User: The target is a phage protein from an unclassified Geobacter, possibly a single domain, and the binder is an antibody Fv.

Target sequence: MDLLSQDNVDQFRAAMRSVTDTFHKSPVTLRRASGEEIDLLAGLKPDDQEDYSVVHGERYVRDAHSEMVERWVVSFNRDYLAAQGLMDPETGEPLINPDDWIVIKGKRFAIIELTDRGLFRGIPILLKLIVQR

Starting binder: VH: DVQLQESGPSLVKPSQTLSLTCSVTGDSSSVKSWSWIRKFPGNRLEYMGYVLSDGITGYNPSLKSRISITRDTSKNQYYLDLNSVTTEDTATYYCANRSNGYWGQGTLVTVSA VL: DIVLTQSPATLSVTPGNSVSLSCRASQSIRAYLHWYQQKSHESPRLLIKYASNLMSGIPSRFSGSGSGTDFTLSINSVETEDFGMYFCQQNLGSLVTFGGGTKLEIK

Predicted complex (target, then binder):
């Protein structure tokens, strides 16, 4: 098998789609500024909070205001998003705007980062969002 | 299946408030947001605004001073109030869920003295 | 506001022929474009979301294409049930706008 062929890339994408379909089971809602809502299944994990201090048994997140923030990593397979109609078929860009919201368990989160992940031979497989409220 | 039914007066006098109700029946568990859209004589469509399941609203700026969209989740009903109407507000009014493409049948409202 | 210009305003076609309807946006809306059909005395029916994604239950003779400012709805082999109004709608920002419509009528 020639691992450099387009067929091998397509096989890897199909395998990754099967893996993410198995594990991306967290319900989230993409909410447009215009009021459209799109229900999706995502990979969901808390964002890592490496910079904090403990005062009187409580933790502060390191920020300019010492505010408690809630952050999540939200992951999608790009082919899954395409199947949901959320990829521009001509440009390959996700149809997710910075002004969109992610709703998780009834709470509304702002999108603060959107990056490609899981590159195989330079082709991104996953989309990662960092969301915060 | 989800069904939407607009109800309210078919005739309203200028300067009055137009009040419409959208009633939702059937399996509505997946429907989380509602929009009001109107169609003027001559087939021009205008998006009026929305209300979301958590009560957040958004309105067309051209209507912002006159429009209110509210909900009563216990009755599965959604309401449009449009204040200070003129004959230019004569239109067919639709409630809709744009995410799933569900629209009501529409109700014609005529504004005339 | 983002203006959508549909052309032609009226399109006459003999059943069995294929047609294309145009929607042009005043600025890039990427693929945030939807197509609706409205037959006489009926509610609008969503045909296509995000430029090219055919809704469930819509016949495969309908298709959509485009990104940016120029969008096309194509109907391959028009059937008598297809006559009526067709509207495009953009959904990029907070304000939704509609095109003026194309009337598809029997030739």
């Amino acid at each position: 098998m020639d691992l450099l062929s387009q067929d091998n890339v397509d096989q890897f994408r199909a395998a990754m789609r099967s893996v993410t379909d198995t594990f991306h089971k967290s319900p989230v809602t993409l909410r447009r500024a215009s009021g459209e809502e799109i229900d999706l299944l995502a990979g969901l994990k808390p964002d890592d909070q490496e910079d904090y201090s403990v005062v009187h048994g409580e933790r502060y997140v390191r920020d300019a205001h010492s505010e408690m923030v809630e952050r999540w990593v939200v992951s999608f397979n790009r082919d899954y998003l395409a199947a949901q109609g959320l990829m521009d078929p001509e440009t390959g860009e996700p149809l997710i705007n910075p002004d969109d919201w992610i709703v998780i368990k009834g709470k509304r989160f702002a999108i603060i980062e959107l990056t490609d992940r899981g590159l195989f031979r330079g082709i991104p497989i996953l989309l990662k969002l960092i969301v915060q409220r | 299946d989800v069904q939407l039914q607009e109800s309210g007066p078919s005739l309203v006098k200028p300067s009055q408030t137009l009040s419409l109700t959208c009633s939702v029946t059937g399996d509505s568990s997946s429907v989380k947001s509602w929009s009001w859209i109107r169609k003027f004589p001559g087939n021009r469509l205008e998006y009026m605004g929305y209300v979301l399941s958590d009560g957040i609203t958004g309105y067309n700026p051209s209507l912002k001073s006159r429009i209110s969209i509210t909900r009563d989740t216990s009755k599965n009903q959604y309401y449009l109030d449009l204040n200070s109407v003129t004959t230019e507000d004569t239109a067919t009014y639709y409630c809709a869920n744009r995410s799933n493409g569900y629209w009501g049948q529409g109700t014609l409202v005529t504004v005339s003295a | 506001d983002i203006v959508l210009t549909q052309s032609p305003a009226t399109l006459s076609v003999t059943p069995g022929n294929s047609v294309s309807l145009s929607c042009r946006a005043s600025q890039s809306i990427r693929a945030y474009l939807h197509w609706y059909q409205q037959k006489s005395h009926e509610s609008p029916r969503l045909l296509i979301k995000y430029a090219s994604n055919l809704m469930s239950g819509i016949p495969s003779r309908f298709s959509g294409s485009g990104s940016g400012t120029d969008f096309t709805l194509s109907i391959n082999s028009v059937e008598t049930e297809d006559f009526g109004m067709y509207f495009c709608q953009q959904n990029l920002g907070s304000l939704v706008t509609f095109g003026g419509g194309t009337k598809l009528e029997i030739k």

How does this design sit?

Advisor: All structures and outcomes here are computed predictions, not measurements. Numbering runs sequentially along the heavy chain (HC), light chain (LC) and target.

The binder surrounds the target's Ala33–Gly35 loop and its flanking strands. HC Tyr50 and Leu52 lie against this segment, while HC Lys32 and Asp54 form salt bridges with target Asp39 and Arg31. LC Tyr32 and Tyr50 both meet target Arg32 and, in another loop, Leu95. This design is the initial reference.

User: In which direction does LC p.Tyr50Trp push binding?

Advisor: Sharply downward, by prediction. The CDR-L2 tyrosine hydrogen-bonds to target Arg32 and Glu36 and nestles against Ile38, Leu86 and Leu95. Tryptophan yields no reliable complex, perhaps because it is bulkier and lacks the hydroxyl.

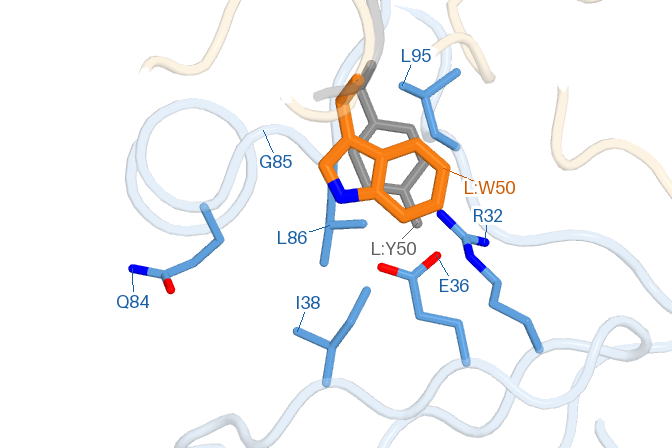
LC p.Tyr50Trp near target Arg32, Glu36 and Leu95, with the old side chain gray, the new orange and target residues blue. Here and below, any dashes link polar atoms that lie close in one sampled model; a bond that most other predictions lack is treated as absent in the text.

User: Up, down or flat for HC p.Trp34Leu with LC p.Leu92Val?

Advisor: Up in the prediction, making this the reference. LC position 92, in CDR-L3, goes from grazing target Asn97 to hydrogen-bonding it through the binder's backbone. HC position 34 has no lasting target contact either way, and HC Tyr47 loses its bond to target Ser34. Neither swap can be credited alone.

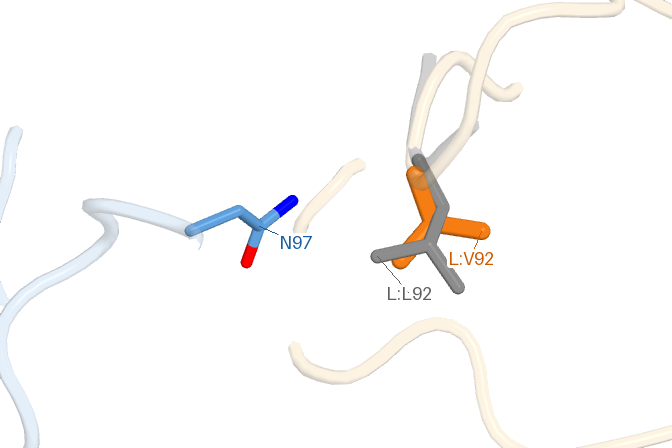
LC p.Leu92Val beside target Asn97.

User: Does LC p.Tyr32Asn/p.Ser94Leu improve complementarity?

Advisor: No, predicted binding worsens greatly. Tyr32, in CDR-L1, lies against target Arg32, Leu95 and Asn97, and Ser94 touches target Ala33. The variant has no dependable placement; losing the ring or crowding Ala33 could be responsible.

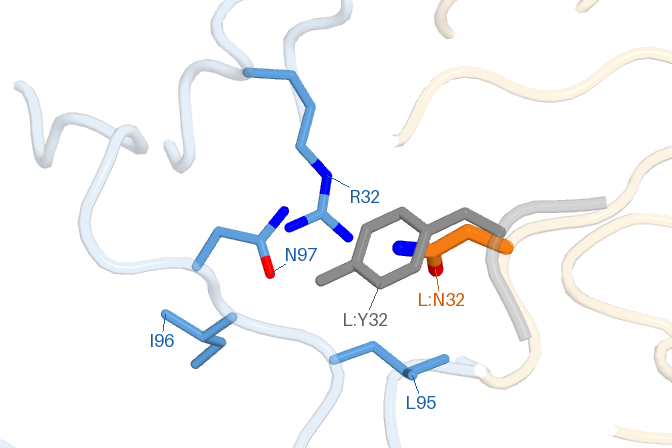
LC p.Tyr32Asn laid onto the earlier pose, with target Arg32, Leu95 and Asn97.

User: Is LC p.Arg30Ser/p.Tyr32Pro bad news for binding?

Advisor: Yes, predicted binding falls, and the pose changes. Arg30's hydrogen bonds to target Pro94 and Asn97 give way to one from Ser30's backbone to target Arg32. Proline still touches target Leu95 and Asn97 but makes none of tyrosine's hydrogen bonds.

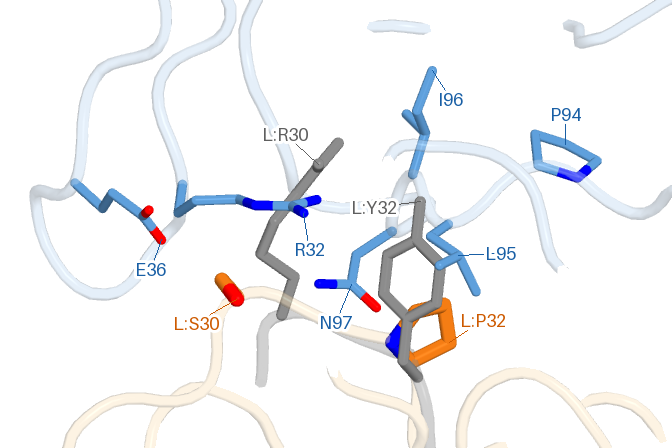
LC p.Arg30Ser/p.Tyr32Pro near target Arg32, Pro94 and Asn97, with the old binder laid onto the new pose.

User: Does LC p.Ser52Arg/p.Val96Ile push affinity up or down?

Advisor: Down, as modelled. The larger side chains turn glancing contacts into closer ones, Arg52 with target Pro89 and Ile96 with target Ser34. However, HC Arg98 stops resting against Ser34, and LC Gly66 loses a hydrogen bond to target Glu90. Added bulk may disturb neighbours.

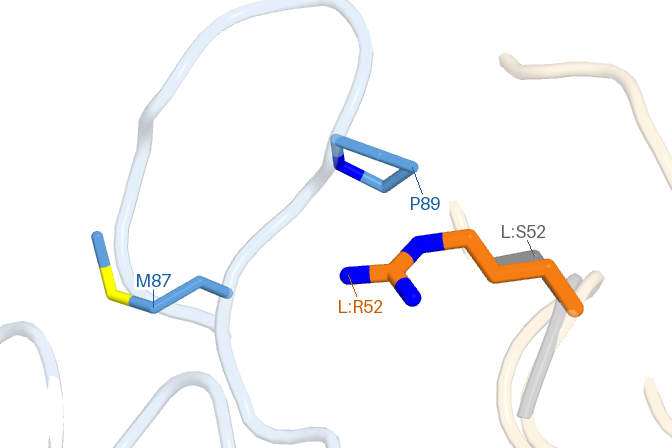
LC p.Ser52Arg beside target Met87 and Pro89.

User: Which way does HC p.Tyr50Leu with LC p.Val92Thr move binding?

Advisor: Steeply downward in the prediction. HC Tyr50, in CDR-H2, covers target Ser34 and Gly35 and hydrogen-bonds to Ala33's backbone; LC Val92 bonds to target Asn97. No trustworthy complex emerges. Leucine lacks the ring and hydroxyl, a plausible cause, though threonine may contribute.

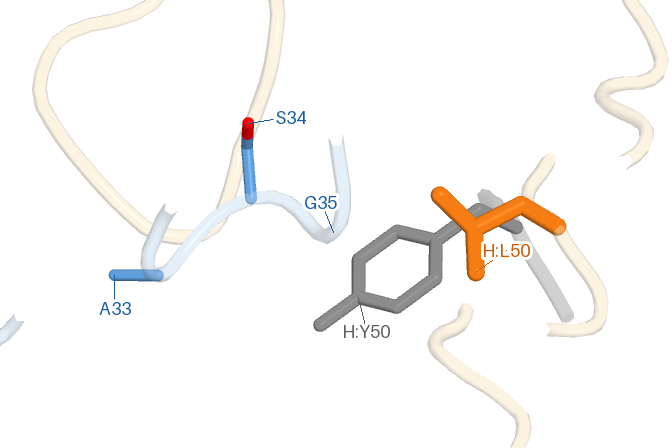
HC p.Tyr50Leu with target Ala33, Ser34 and Gly35.

User: Up, down or flat for HC p.Leu52Phe with LC p.Gly93Asn?

Advisor: Up, by prediction, and both swaps join the reference. Like leucine, the CDR-H2 phenylalanine meets target Arg31, Gly35 and Glu37, perhaps covering them better. LC Asn93 only brushes target Ser34, much as glycine does. HC Tyr47 regains its Ser34 bond and HC Tyr50 settles against target Ala33, while HC Arg98 loses some Ser34 contact. The swaps' shares are unresolved.

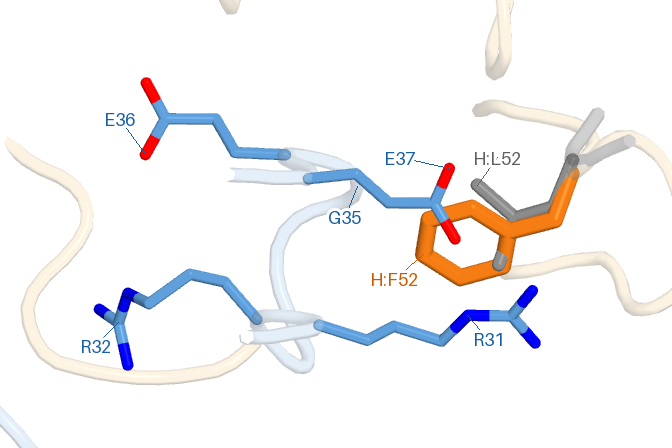
HC p.Leu52Phe with target Arg31, Gly35 and Glu37.

User: Does LC p.Arg30Asn/p.Tyr50Lys improve the fit?

Advisor: No, computed binding worsens. Lys50 forms a salt bridge with target Glu36 and still touches Leu95, but leaves Ile38 and Leu86. Asn30 gives up arginine's salt bridge to target Glu93 and hydrogen bond to Asn97. The new charge pair apparently cannot repay these losses.

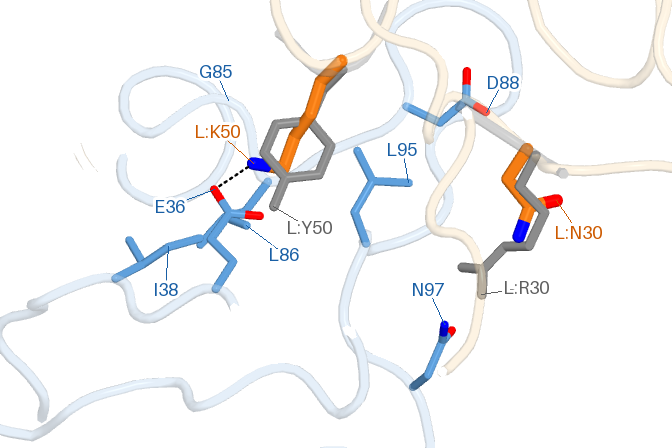
LC p.Arg30Asn/p.Tyr50Lys with target Glu36, Ile38, Leu86 and Asn97.

User: Is HC p.Phe52His bad news?

Advisor: Yes, very bad for predicted binding. Phenylalanine lies across target Arg31, Gly35 and Glu37, whereas histidine gives no credible placement. Since leucine also sits here, hydrophobicity probably matters more than having a ring.

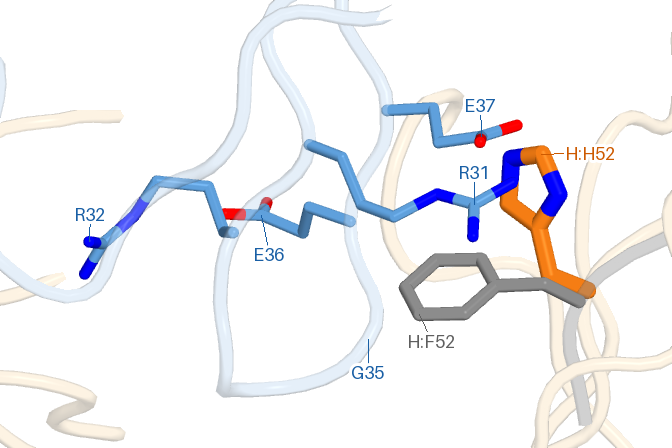
HC p.Phe52His laid onto the earlier pose, with target Arg31, Gly35 and Glu37.

User: Does HC p.Ser29Val raise or lower affinity?

Advisor: It raises predicted affinity and enters the reference. Neither residue at this CDR-H1 position keeps contact with the target, but HC Lys32 now nestles against target Asp39. Valine may steady the loop, though the contacts offer no direct explanation.

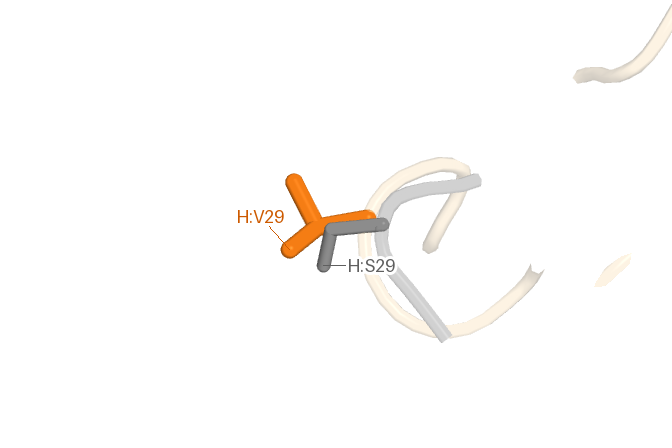
HC p.Ser29Val, with no target residue close enough to draw.

User: In which direction does LC p.Tyr32Gln push binding?

Advisor: Downward, as computed. Glutamine keeps a hydrogen bond to target Asn97 but loses tyrosine's contacts with Arg32, Leu95 and Ile96. LC Asn91 also loses its bond to target Ser34. A flexible amide seems a poor substitute for a broad ring.

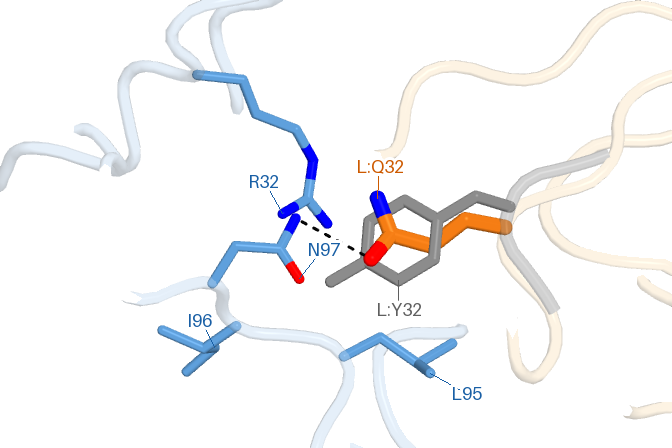
LC p.Tyr32Gln with target Arg32, Leu95, Ile96 and Asn97.

User: Up, down or flat for LC p.Asn91Gln?

Advisor: Roughly flat in the prediction, so the reference stands. Asparagine hydrogen-bonds to target Ser34 and Glu36; the longer glutamine keeps only Glu36. The Ser34 bond looks dispensable.

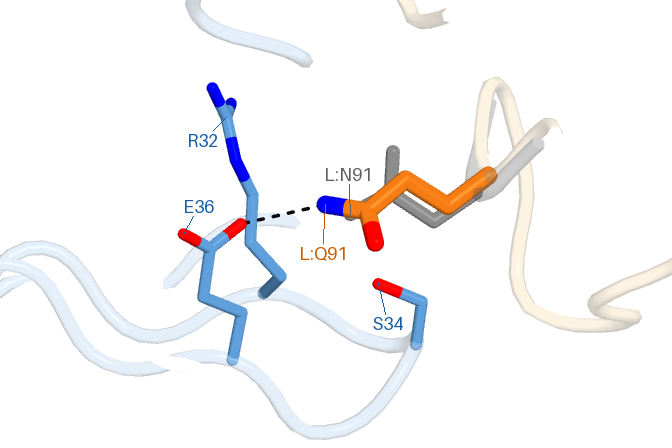
LC p.Asn91Gln with target Arg32, Ser34 and Glu36.

User: Does HC p.Ser99Val with LC p.Tyr50Phe improve complementarity?

Advisor: No, modelled binding worsens. Val99, in CDR-H3, trades serine's hydrogen bond to the backbone of target Glu37 for contact with Glu36. Phe50 keeps target Leu86 and Leu95 but loses Ile38 and the bonds to Arg32 and Glu36. Either missing hydroxyl could matter, despite a new salt bridge from HC Arg98 to Glu36.

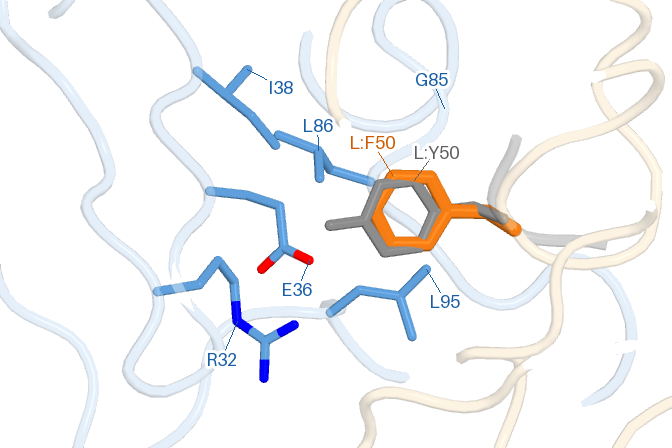
LC p.Tyr50Phe with target Arg32, Glu36, Leu86 and Leu95.

User: Is LC p.Tyr32Phe bad news?

Advisor: Neither good nor bad: predicted binding is about the same, and tyrosine stays. Phenylalanine drops the hydrogen bonds but still lies against target Arg32 and Leu95. Compared with glutamine, this suggests the ring matters more than the hydroxyl.

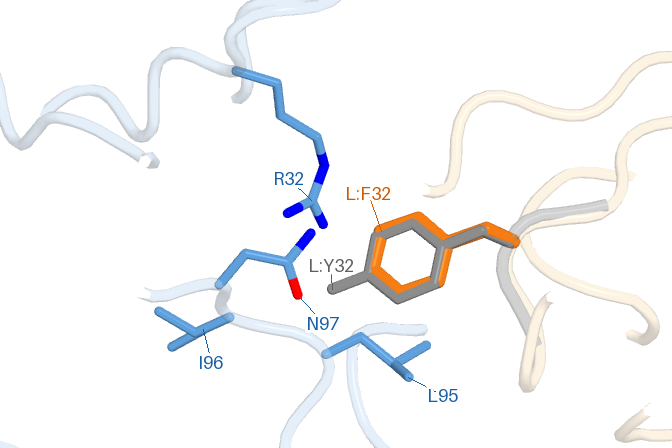
LC p.Tyr32Phe with target Arg32, Leu95, Ile96 and Asn97.

User: Does HC p.Arg98Gly push affinity up or down?

Advisor: Neither, the prediction suggests, so the reference keeps arginine. Its hydrogen bond to the backbone of target Ser34 disappears, and glycine merely skims Gly35 to Glu37. HC Lys32 gains a bond to target Thr29, possibly compensating.

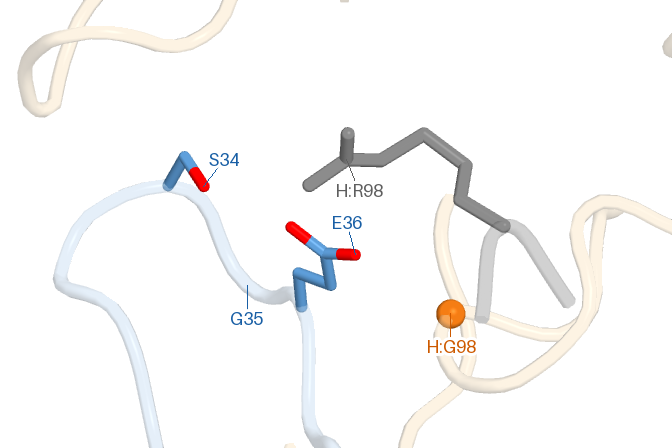
HC p.Arg98Gly with target Ser34, Gly35 and Glu36.

User: Which design is best overall?

Advisor: The one carrying HC p.Ser29Val/p.Trp34Leu/p.Leu52Phe and LC p.Leu92Val/p.Gly93Asn. It is predicted to bind far better than the start, with a confidently modelled interface.

Final binder: VH: DVQLQESGPSLVKPSQTLSLTCSVTGDSVSVKSLSWIRKFPGNRLEYMGYVFSDGITGYNPSLKSRISITRDTSKNQYYLDLNSVTTEDTATYYCANRSNGYWGQGTLVTVSA VL: DIVLTQSPATLSVTPGNSVSLSCRASQSIRAYLHWYQQKSHESPRLLIKYASNLMSGIPSRFSGSGSGTDFTLSINSVETEDFGMYFCQQNVNSLVTFGGGTKLEIK

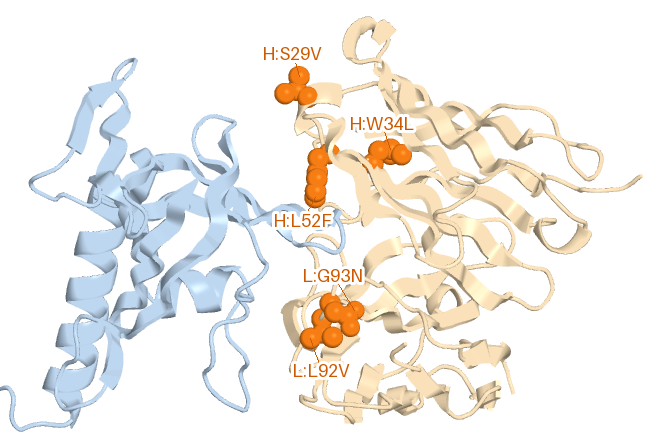
The final complex, target pale blue and binder pale orange, with changed side chains as orange spheres.

User: What does this target want from a binder?

Advisor: The predictions favor rings around the target's Arg31–Glu37 segment and Leu95. LC position 50 does best with tyrosine, which meets both polar and hydrophobic partners. LC position 32 takes tyrosine or phenylalanine. HC position 52 wants a hydrophobic side chain, with phenylalanine in the best design.

They also favor keeping HC Tyr50, HC Ser99 and LC Arg30, although these change only in paired swaps. The salt bridges from HC Lys32 and Asp54 remain in the final design but are untested. HC Val29 helps, apparently indirectly, while HC position 98 tolerates glycine and LC position 91 glutamine.

The clearest things to avoid are tryptophan at LC 50, histidine at HC 52 and glutamine at LC 32. Every variant replacing an interface ring with a non-aromatic side chain is predicted to bind worse.